Biochemist: A methionine, one of several on the target's helices, sits in the middle of this site. The target is a bacterial Sec-c motif protein, and its partner is a 64-residue minibinder.

Target: MNQLTEYIIALSNLYGLIRKDILVEIYNTQNAEPISLGEVEGYLENPPAELKKGHTYPHKDYFVHETILEFDEFESMLEKKGDKPFYVPAKEELLRYTDDFYFEKTTQYKVFYDYVRKNLLGGDGVKAQELCEEIRDTLELDLGMSAVSKALERADVVFDNEQQVNEMMRLMMDMSNHIRRWEHNGNTPQEIFEEFEKPHLHPLPKKPYRAGASNGVPFEKKVKIGRNDPCPCGSGKKYKNCCMNKVE

Starting binder: MSIPHFLMLSLVKIDPSEQVIKILEEFKSDLSDEDFRELVEDLIEVAEERGNDELVEMLEEMLQ

Here is the predicted structure of the unmutated complex.
């Protein structure tokens, strides 16, 4: 499988969908031998068989993950993504996403796994791995707490007390906030919060946002909001003269 | 205590009231009428201790 095909599959897995010009930009930033937009357009018109095997299909000016087309979510996914920045890992890590099952083993995932293994599953590493991967997938797909409950039930988890549950839930939410999301262009909920919401804090919202709920406050941000850029509130004023310094 | 019961007792302390109700509705079909009622009553107690009057009213409505 050639490298362009690997990139297309990897970015489909990382972002869900990728526009042809953004694909060209990412590829050419990471490789000495550039590709042309025309070369990528050729792949949209006559996709190699390996794309289909990688669950990636041409759709309009995009390469799109099969599940987005299967569930008729193309337009809604574009709307959710908005103008959010793209998470672009280094080439070596980026190409690991060619594997549909690859995910980043974050510190938060490892902490959750260690807790589940030691405290909920009697040290059984194989069972813990299976459960933690199922819970992670449930959170990534936003399948809800009933799905989390059923995963725990299938693993025969029995809680000893509320303290054990509270700690598991705290670690699970922390893990969830560090899962890369299609609607965030590969960024995590934590990265979106730090880039977009943290600089605009006034008195904190009464309740914290939950990454797994997908019902948080919409993120309205260009790649970066400069002091002289149009304000994201839609006023038409410069950011510095509108929302940037409203604390005063 | 069932897994849904444990999870809801944890969630009621951290989630917005509307989200708590939404998740609670997801569990309703997973529990007997008796177990669901006990869960809601326990959640009311937690919400009262935390001073969340909005959630108390929403939970009390579910018992009717």
């Amino acid at each position: 499988m050639n490298q362009l095909t690997e990139y297309i599959i990897a970015l489909s897995n990382l972002y869900g969908l990728i526009r042809k010009d953004i694909l060209v930009e990412i590829y050419n930033t990471q490789n000495a031998e550039p590709i042309s937009l025309g070369e990528v357009e050729g792949y949209l018109e006559n996709p190699p068989a390996e794309l289909k095997k990688g669950h990636t299909y041409p759709h309009k000016d995009y390469f799109v993950h099969e599940t987005i087309l299967e569930f008729d979510e193309f337009e809604s996914m574009l709307e959710k993504k908005g103008d959010k920045p793209f998470y672009v890992p280094a080439k070596e890590e980026l190409l690991r996403y060619t594997d549909d099952f690859y995910f980043e083993k974050t510190t938060q995932y490892k902490v959750f796994y260690d807790y589940v293994r030691k405290n909920l599953l009697g040290g059984d590493g194989v069972k813990a791995q299976e459960l933690c991967e199922e819970i992670r997938d449930t959170l990534e797909l936003d399948l809800g707490m009933s799905a989390v409950s059923k995963a725990l039930e299938r693993a025969d988890v029995v809680f000893d007390n509320e303290q054990q549950v509270n700690e598991m839930m705290r670690l699970m939410m922390d893990m969830s906030n560090h899962i890369r999301r299609w609607e965030h262009n590969g960024n995590t909920p934590q990265e979106i919060f730090e880039e977009f919401e943290k600089p605009h804090l006034h008195p904190l919202p009464k309740k914290p946002y939950r990454a797994g709920a997908s019902n948080g406050v919409p993120f309205e941000k260009k790649v970066k909001i400069g002091r002289n850029d149009p304000c994201p509130c839609g006023s038409g004023k410069k950011y510095k003269n509108c929302c940037m310094n409203k604390v005063e | 205590m069932s897994i849904p019961h444990f999870l809801m007792l944890s969630l009621v302390k951290i989630d917005p009231s509307e989200q708590v109700i939404k998740i609670l509705e997801e569990f309703k079909s997973d529990l007997s009428d008796e177990d669901f009622r006990e869960l809601v009553e326990d959640l009311i107690e937690v919400a009262e201790e935390r001073g969340n009057d909005e959630l108390v009213e929403m939970l009390e409505e579910m018992l009717q």

How do they meet?

Structural biologist: Every structure and binding effect here is computed rather than measured. That methionine is the target's M169, and the binder's L7 and L11, on helix 1, lie against it. On binder helix 2, I23 and F27 cover target M145, while E26 and D30 hydrogen-bond to target S146.

Biochemist: Round 1 gives the starting binder I3T, S17W, Q19I and K22Y. What happens?

Structural biologist: Computed binding goes down sharply, and no reliable binding mode emerges. Only binder I3 had steady contacts, with target S149, L152, E153 and F159. A smaller, polar threonine may suit that partly greasy patch poorly, though the three helix 2 swaps could contribute.

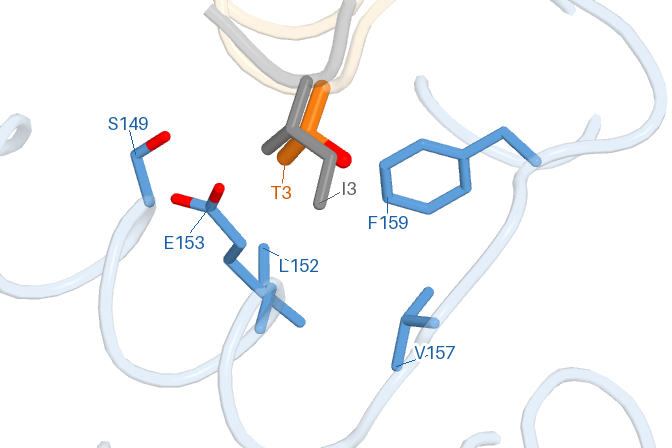
Binder swap I3T, with the old side chain gray, the new one orange, and target residues including L152, E153 and F159 blue. Only one of the repeated predictions is pictured each time, with dashes for its possible hydrogen bonds; the text goes by what most predictions agree on, which may be fewer bonds.

Biochemist: What about D15Y, P16Q, Q19D and E26Y in round 2?

Structural biologist: The set is predicted to be strongly deleterious, leaving the binder's placement uncertain. Binder E26 accepted a hydrogen bond from the backbone of target S146, which a bulky tyrosine probably cannot reproduce. The other positions had no stable partners on the target.

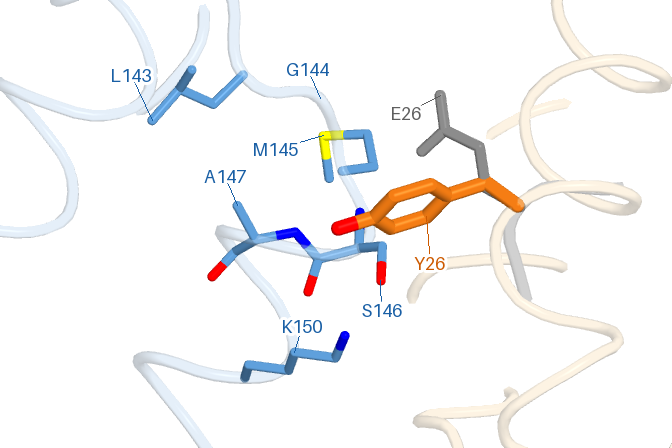
Binder swap E26Y beside target G144, M145 and S146.

Biochemist: And round 3, with L7F, D15E, K22L and N52V?

Structural biologist: It is computed to be highly unfavorable, with no dependable pose. Binder L7, the only interface residue changed, fitted among target S149, L152 and M169. Phenylalanine is also hydrophobic, but its rigid ring may crowd that space.

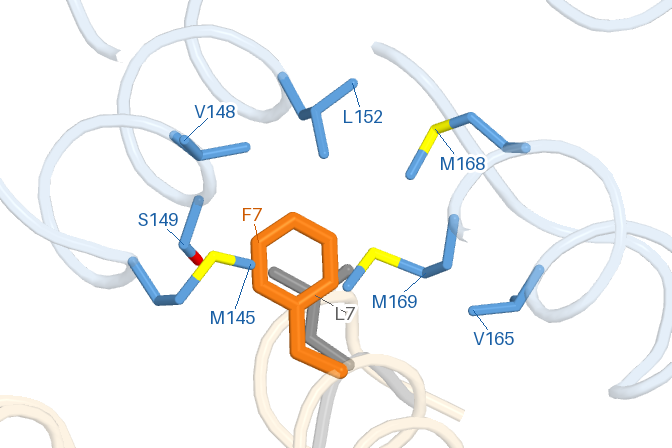
Binder swap L7F among target S149, L152 and M169.

Biochemist: Round 4 tries D15N, K22R and N52F. How does it fare?

Structural biologist: Computed binding goes down. The binder shifts, with N15 in its loop grazing target M173 and V217, and E26 settling against target G144. Binder F6 loses target N161, and L11 loses target M145. Neither R22 nor F52 engages the target, so the cause of the shift is unclear.

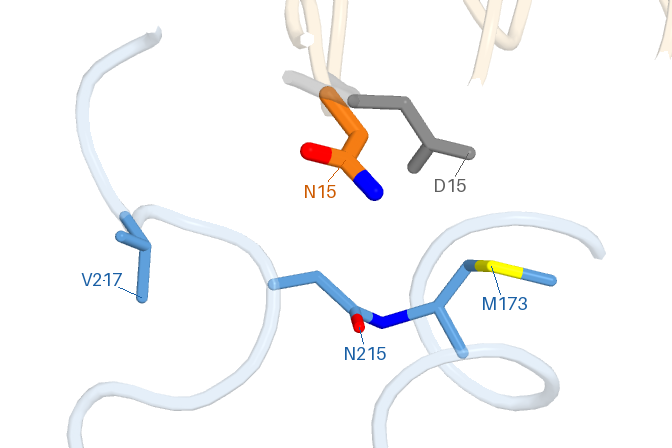
Binder swap D15N near target M173, N215 and V217.

Biochemist: What do F6E, E18D and Q19E do in round 5?

Structural biologist: They are predicted to be beneficial, and this design becomes the current lead. On helix 1, E6 keeps the ring's contacts with target F159 and V165 but drops N161 and E162. Binder S10, K13 and I14 gain packing against target V165, E162 and N166, respectively, so removing the ring may let the helix settle differently. The other swaps make no steady contact but could still matter. Binder L11 again loses target M145, so that loss alone hardly explains round 4.

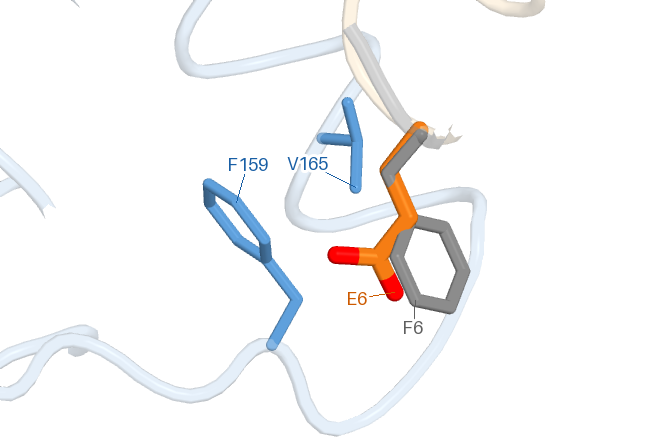
Binder swap F6E beside target F159 and V165.

Biochemist: Round 6 adds I3R, L7W and E19D to that lead. What follows?

Structural biologist: Computed binding falls steeply, and the complex is poorly defined. Binder I3 and L7 both leaned on target L152. A long, charged arginine and a broad tryptophan are plausibly poor substitutes for those compact aliphatic side chains.

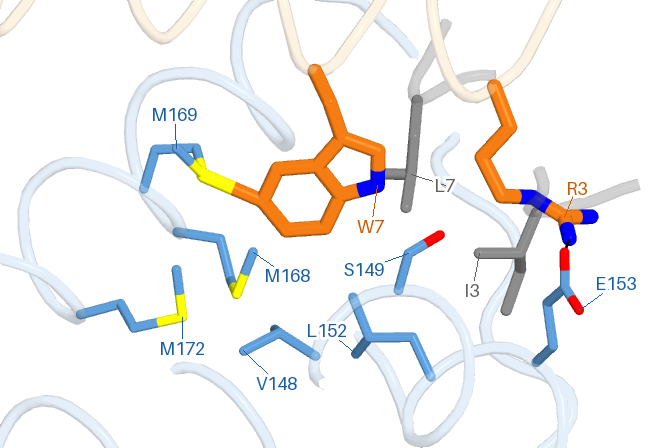
Binder swaps L7W and I3R near target S149, L152, E153 and M169.

Biochemist: How about L7F, K13F and D18E in round 7?

Structural biologist: They are computed to be very unfavorable, with no trustworthy placement. Binder K13, on helix 1, formed a salt bridge with target E162, which phenylalanine cannot do. L7F recurs, consistent with crowding near target L152, though it is not tested alone.

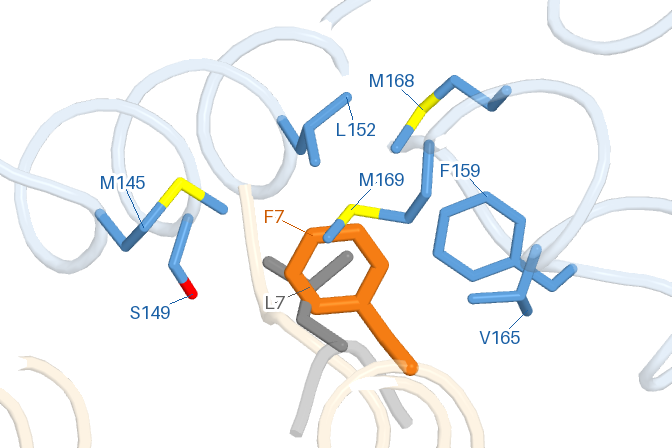
Binder swap L7F surrounded by target L152, V165, M168 and M169.

Biochemist: Round 8 brings I3P, P4V and D30L. What is the result?

Structural biologist: The combination is predicted to be severely deleterious, and no clear pose remains. Binder D30 hydrogen-bonded to target S146 and paired with target K150, and leucine can do neither. Proline probably also gives up some of I3's packing, whereas binder P4 only brushed the target.

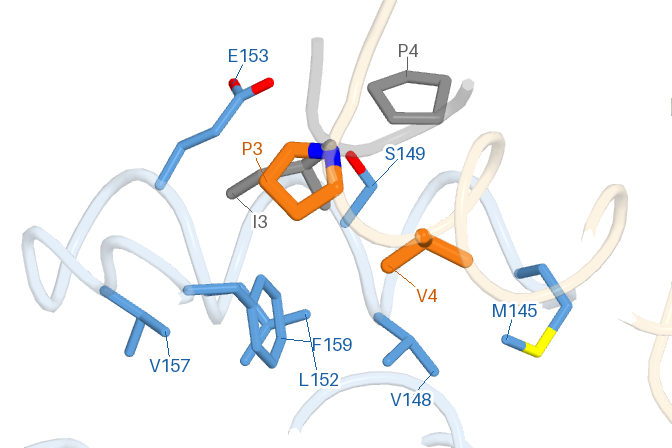
Binder swaps I3P and P4V near target S149, L152, E153 and F159.

Biochemist: And I3V, P4A, E19M and F27M in round 9?

Structural biologist: Computed binding drops a long way, without a convincing arrangement of the chains. Binder F27 lay across target M145, S146 and S149. Flexible methionine lacks its flat face, and valine is shorter than I3, so packing may suffer on both helices.

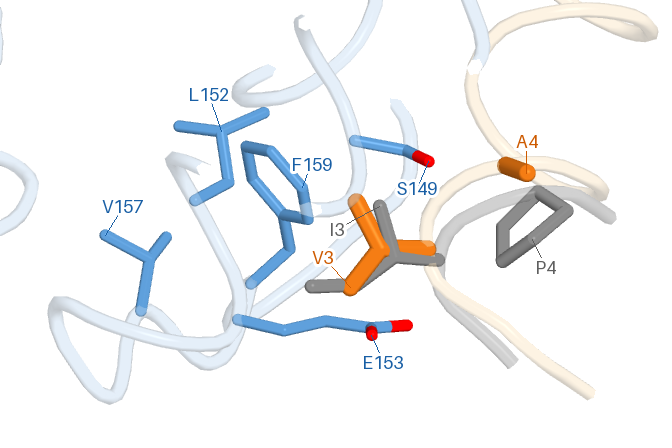
Binder swaps I3V and P4A beside target L152, E153 and F159.

Biochemist: Round 10 has P4S, L11K, E26F and D30W. Where does that land?

Structural biologist: It is computed to be strongly unfavorable, and the binder cannot be placed reliably. Aromatic rings replace both helix 2 carboxylates, which between them held the target's M145 backbone, S146 and K150. L11K also puts a charge where leucine met target M169. Either change could be costly.

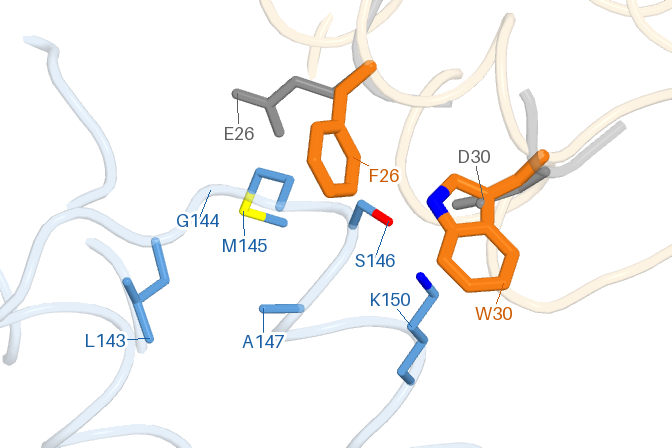
Binder swaps E26F and D30W near target G144, M145, S146 and K150.

Biochemist: What comes of round 11, with D15Q, K22E, I23W and E26M?

Structural biologist: Computed binding goes far down, leaving the pose unresolved. Methionine cannot match binder E26's hydrogen bonds to the backbone of target M145 and S146. Tryptophan may also be too large where binder I23 touched M145, and the fate of D15's contact with target M173 is unknown.

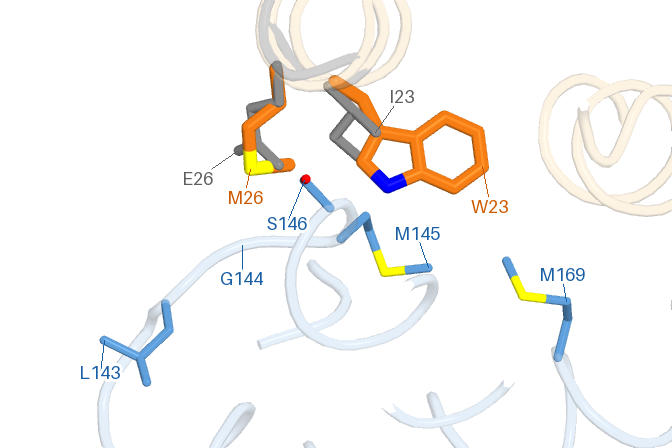
Binder swaps E26M and I23W beside target G144, M145 and S146.

Biochemist: In round 12, the swaps are S10E, L11F and E19D. What is predicted?

Structural biologist: They are predicted to be highly deleterious. Binder E10 keeps serine's hydrogen bond to target N166 and reaches M169, while F11 adds target M145 to its M169 contact. However, E10 sits close to target E162, and binder E6, K13 and I14 all lose some packing. Repulsion between the glutamates may outweigh the added contacts, though the larger F11 could share the blame.

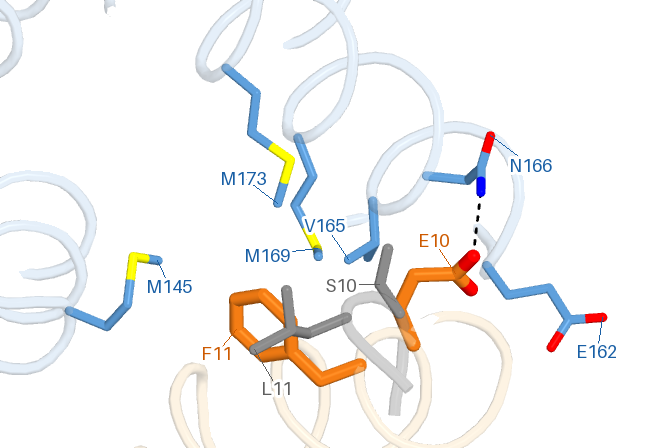
Binder swaps S10E and L11F with target M145, E162, N166 and M169.

Biochemist: What about P4N, L11P, K13H and E26G in round 13?

Structural biologist: Computed binding declines drastically, with no credible pose. Proline probably distorts helix 1 where L11 met target M169. A mostly uncharged histidine is a poor replacement for K13 opposite target E162, and glycine removes E26's hydrogen-bonding side chain.

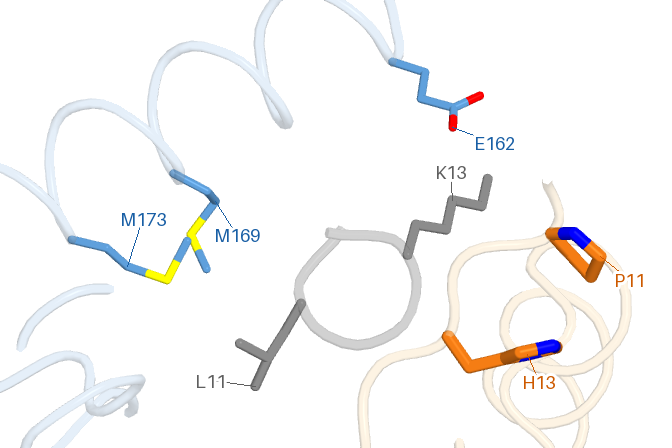
Binder swaps K13H and L11P near target E162, M169 and M173.

Biochemist: Round 14 tries E6Q, D15M, E48Q and M62F. How does it compare?

Structural biologist: Computed binding goes up, and all four swaps pass into the current lead. Binder M15 rests on target M173 as aspartate did, but a hydrophobic side chain plausibly suits that methionine better. Q6 now only skims target F159 and V165, and L11 regains target M145. The packing gained in round 5 disappears, so it seems dispensable. Q48 and F62, on helices 3 and 4, have no steady target contact, and no single swap can take the credit.

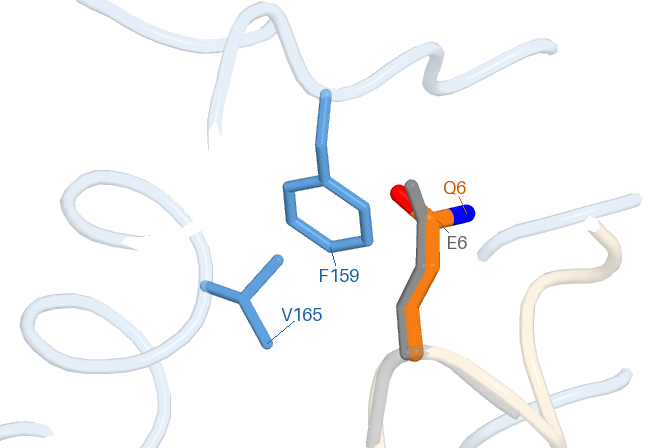
Binder swap E6Q beside target F159 and V165.

Biochemist: What do P4M, I14L and S17N do to that lead in round 15?

Structural biologist: They are computed to be unfavorable. Binder P4 and I14 made only glancing contacts, whereas M4 presses against target S149 with a backbone hydrogen bond, and L14 meets target M169 and M173. N17 stays unengaged. Binder E26 gains packing against target S146, but F27 loses S149, perhaps displaced by M4. The contacts do not settle the cause.

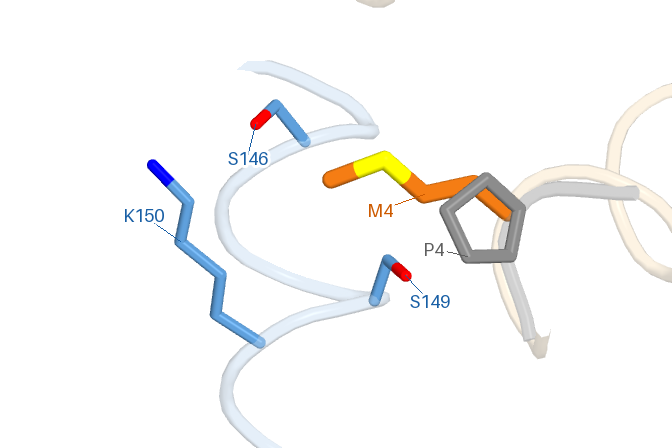
Binder swap P4M near target S146, S149 and K150.

Biochemist: And round 16, with S10L, K13R, I23L and F27M?

Structural biologist: That set is predicted to be strongly deleterious, and the binding mode becomes uncertain. Leucine lacks the hydroxyl that suits binder S10 to target N166, and both I23 and F27 change shape over target M145. Arginine could in principle preserve the salt bridge to target E162.

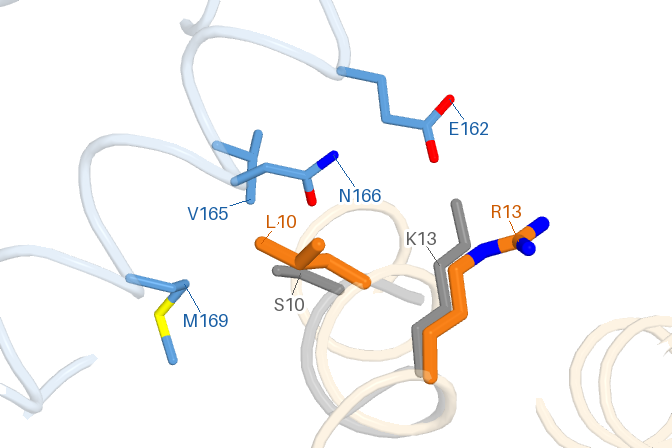
Binder swaps S10L and K13R with target E162, V165, N166 and M169.

Biochemist: Round 17 brings I14L, K22Q and E60R. What happens?

Structural biologist: The swaps are predicted to be roughly neutral, so the current lead stays. Binder L14 makes fuller contact with target M173 than isoleucine did, while Q22 and R60 have no lasting partner on the target. Leucine appears tolerated here, which suggests that round 15's decline involves its other swaps.

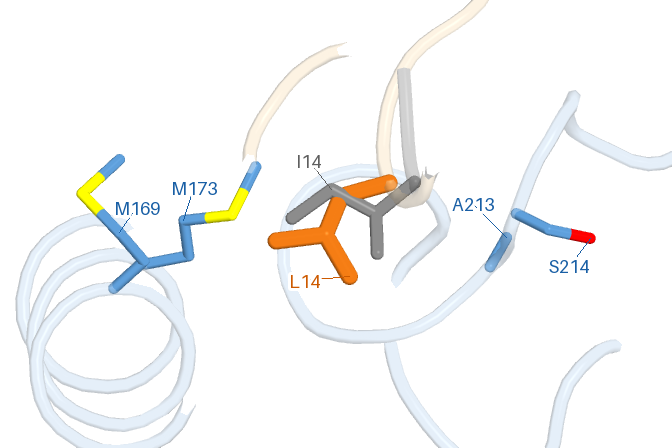
Binder swap I14L near target M169 and M173.

Biochemist: Which design comes out best overall?

Structural biologist: It is the round 14 design, with a confidently modelled interface and far better computed binding than the start. Its net swaps are F6Q, D15M, E18D, Q19E, E48Q and M62F.

Final binder: MSIPHQLMLSLVKIMPSDEVIKILEEFKSDLSDEDFRELVEDLIEVAQERGNDELVEMLEEFLQ

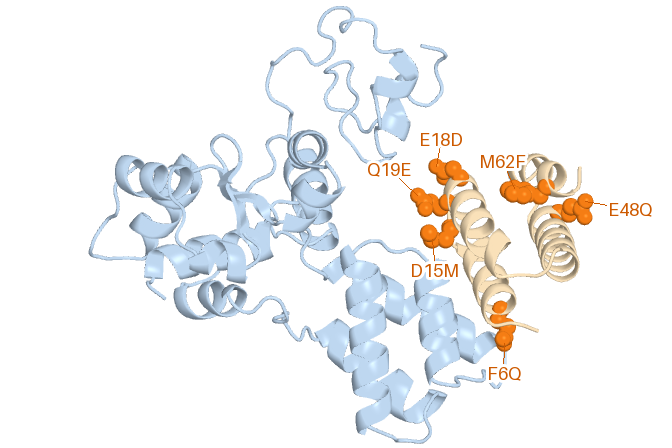
The whole final complex, with the target pale blue, the binder pale orange, and side chains that differ from the start as orange spheres.

Biochemist: So what does this target want from a binder?

Structural biologist: The swaps come in groups, so individual preferences are inferences. The predictions favor a hydrophobic center, with aliphatic I3 and L7 against target L152, L7 and L11 against target M169, and L11, I23 and aromatic F27 around target M145. At the edges, they favor designs with methionine at binder position 15, beside target M173, and a polar residue at position 6.

They also favor keeping the binder's polar anchors: small S10 for target N166, positive K13 for target E162, acidic E26 for the backbone of target M145 and S146, and acidic D30 for target S146 and K150. They disfavor designs that remove those anchors, shrink or charge binder position 3, put rings at 7 or 23, or trade F27 for methionine. The same goes for lysine or proline at 11, and for an acid at 10, close to the target's E162.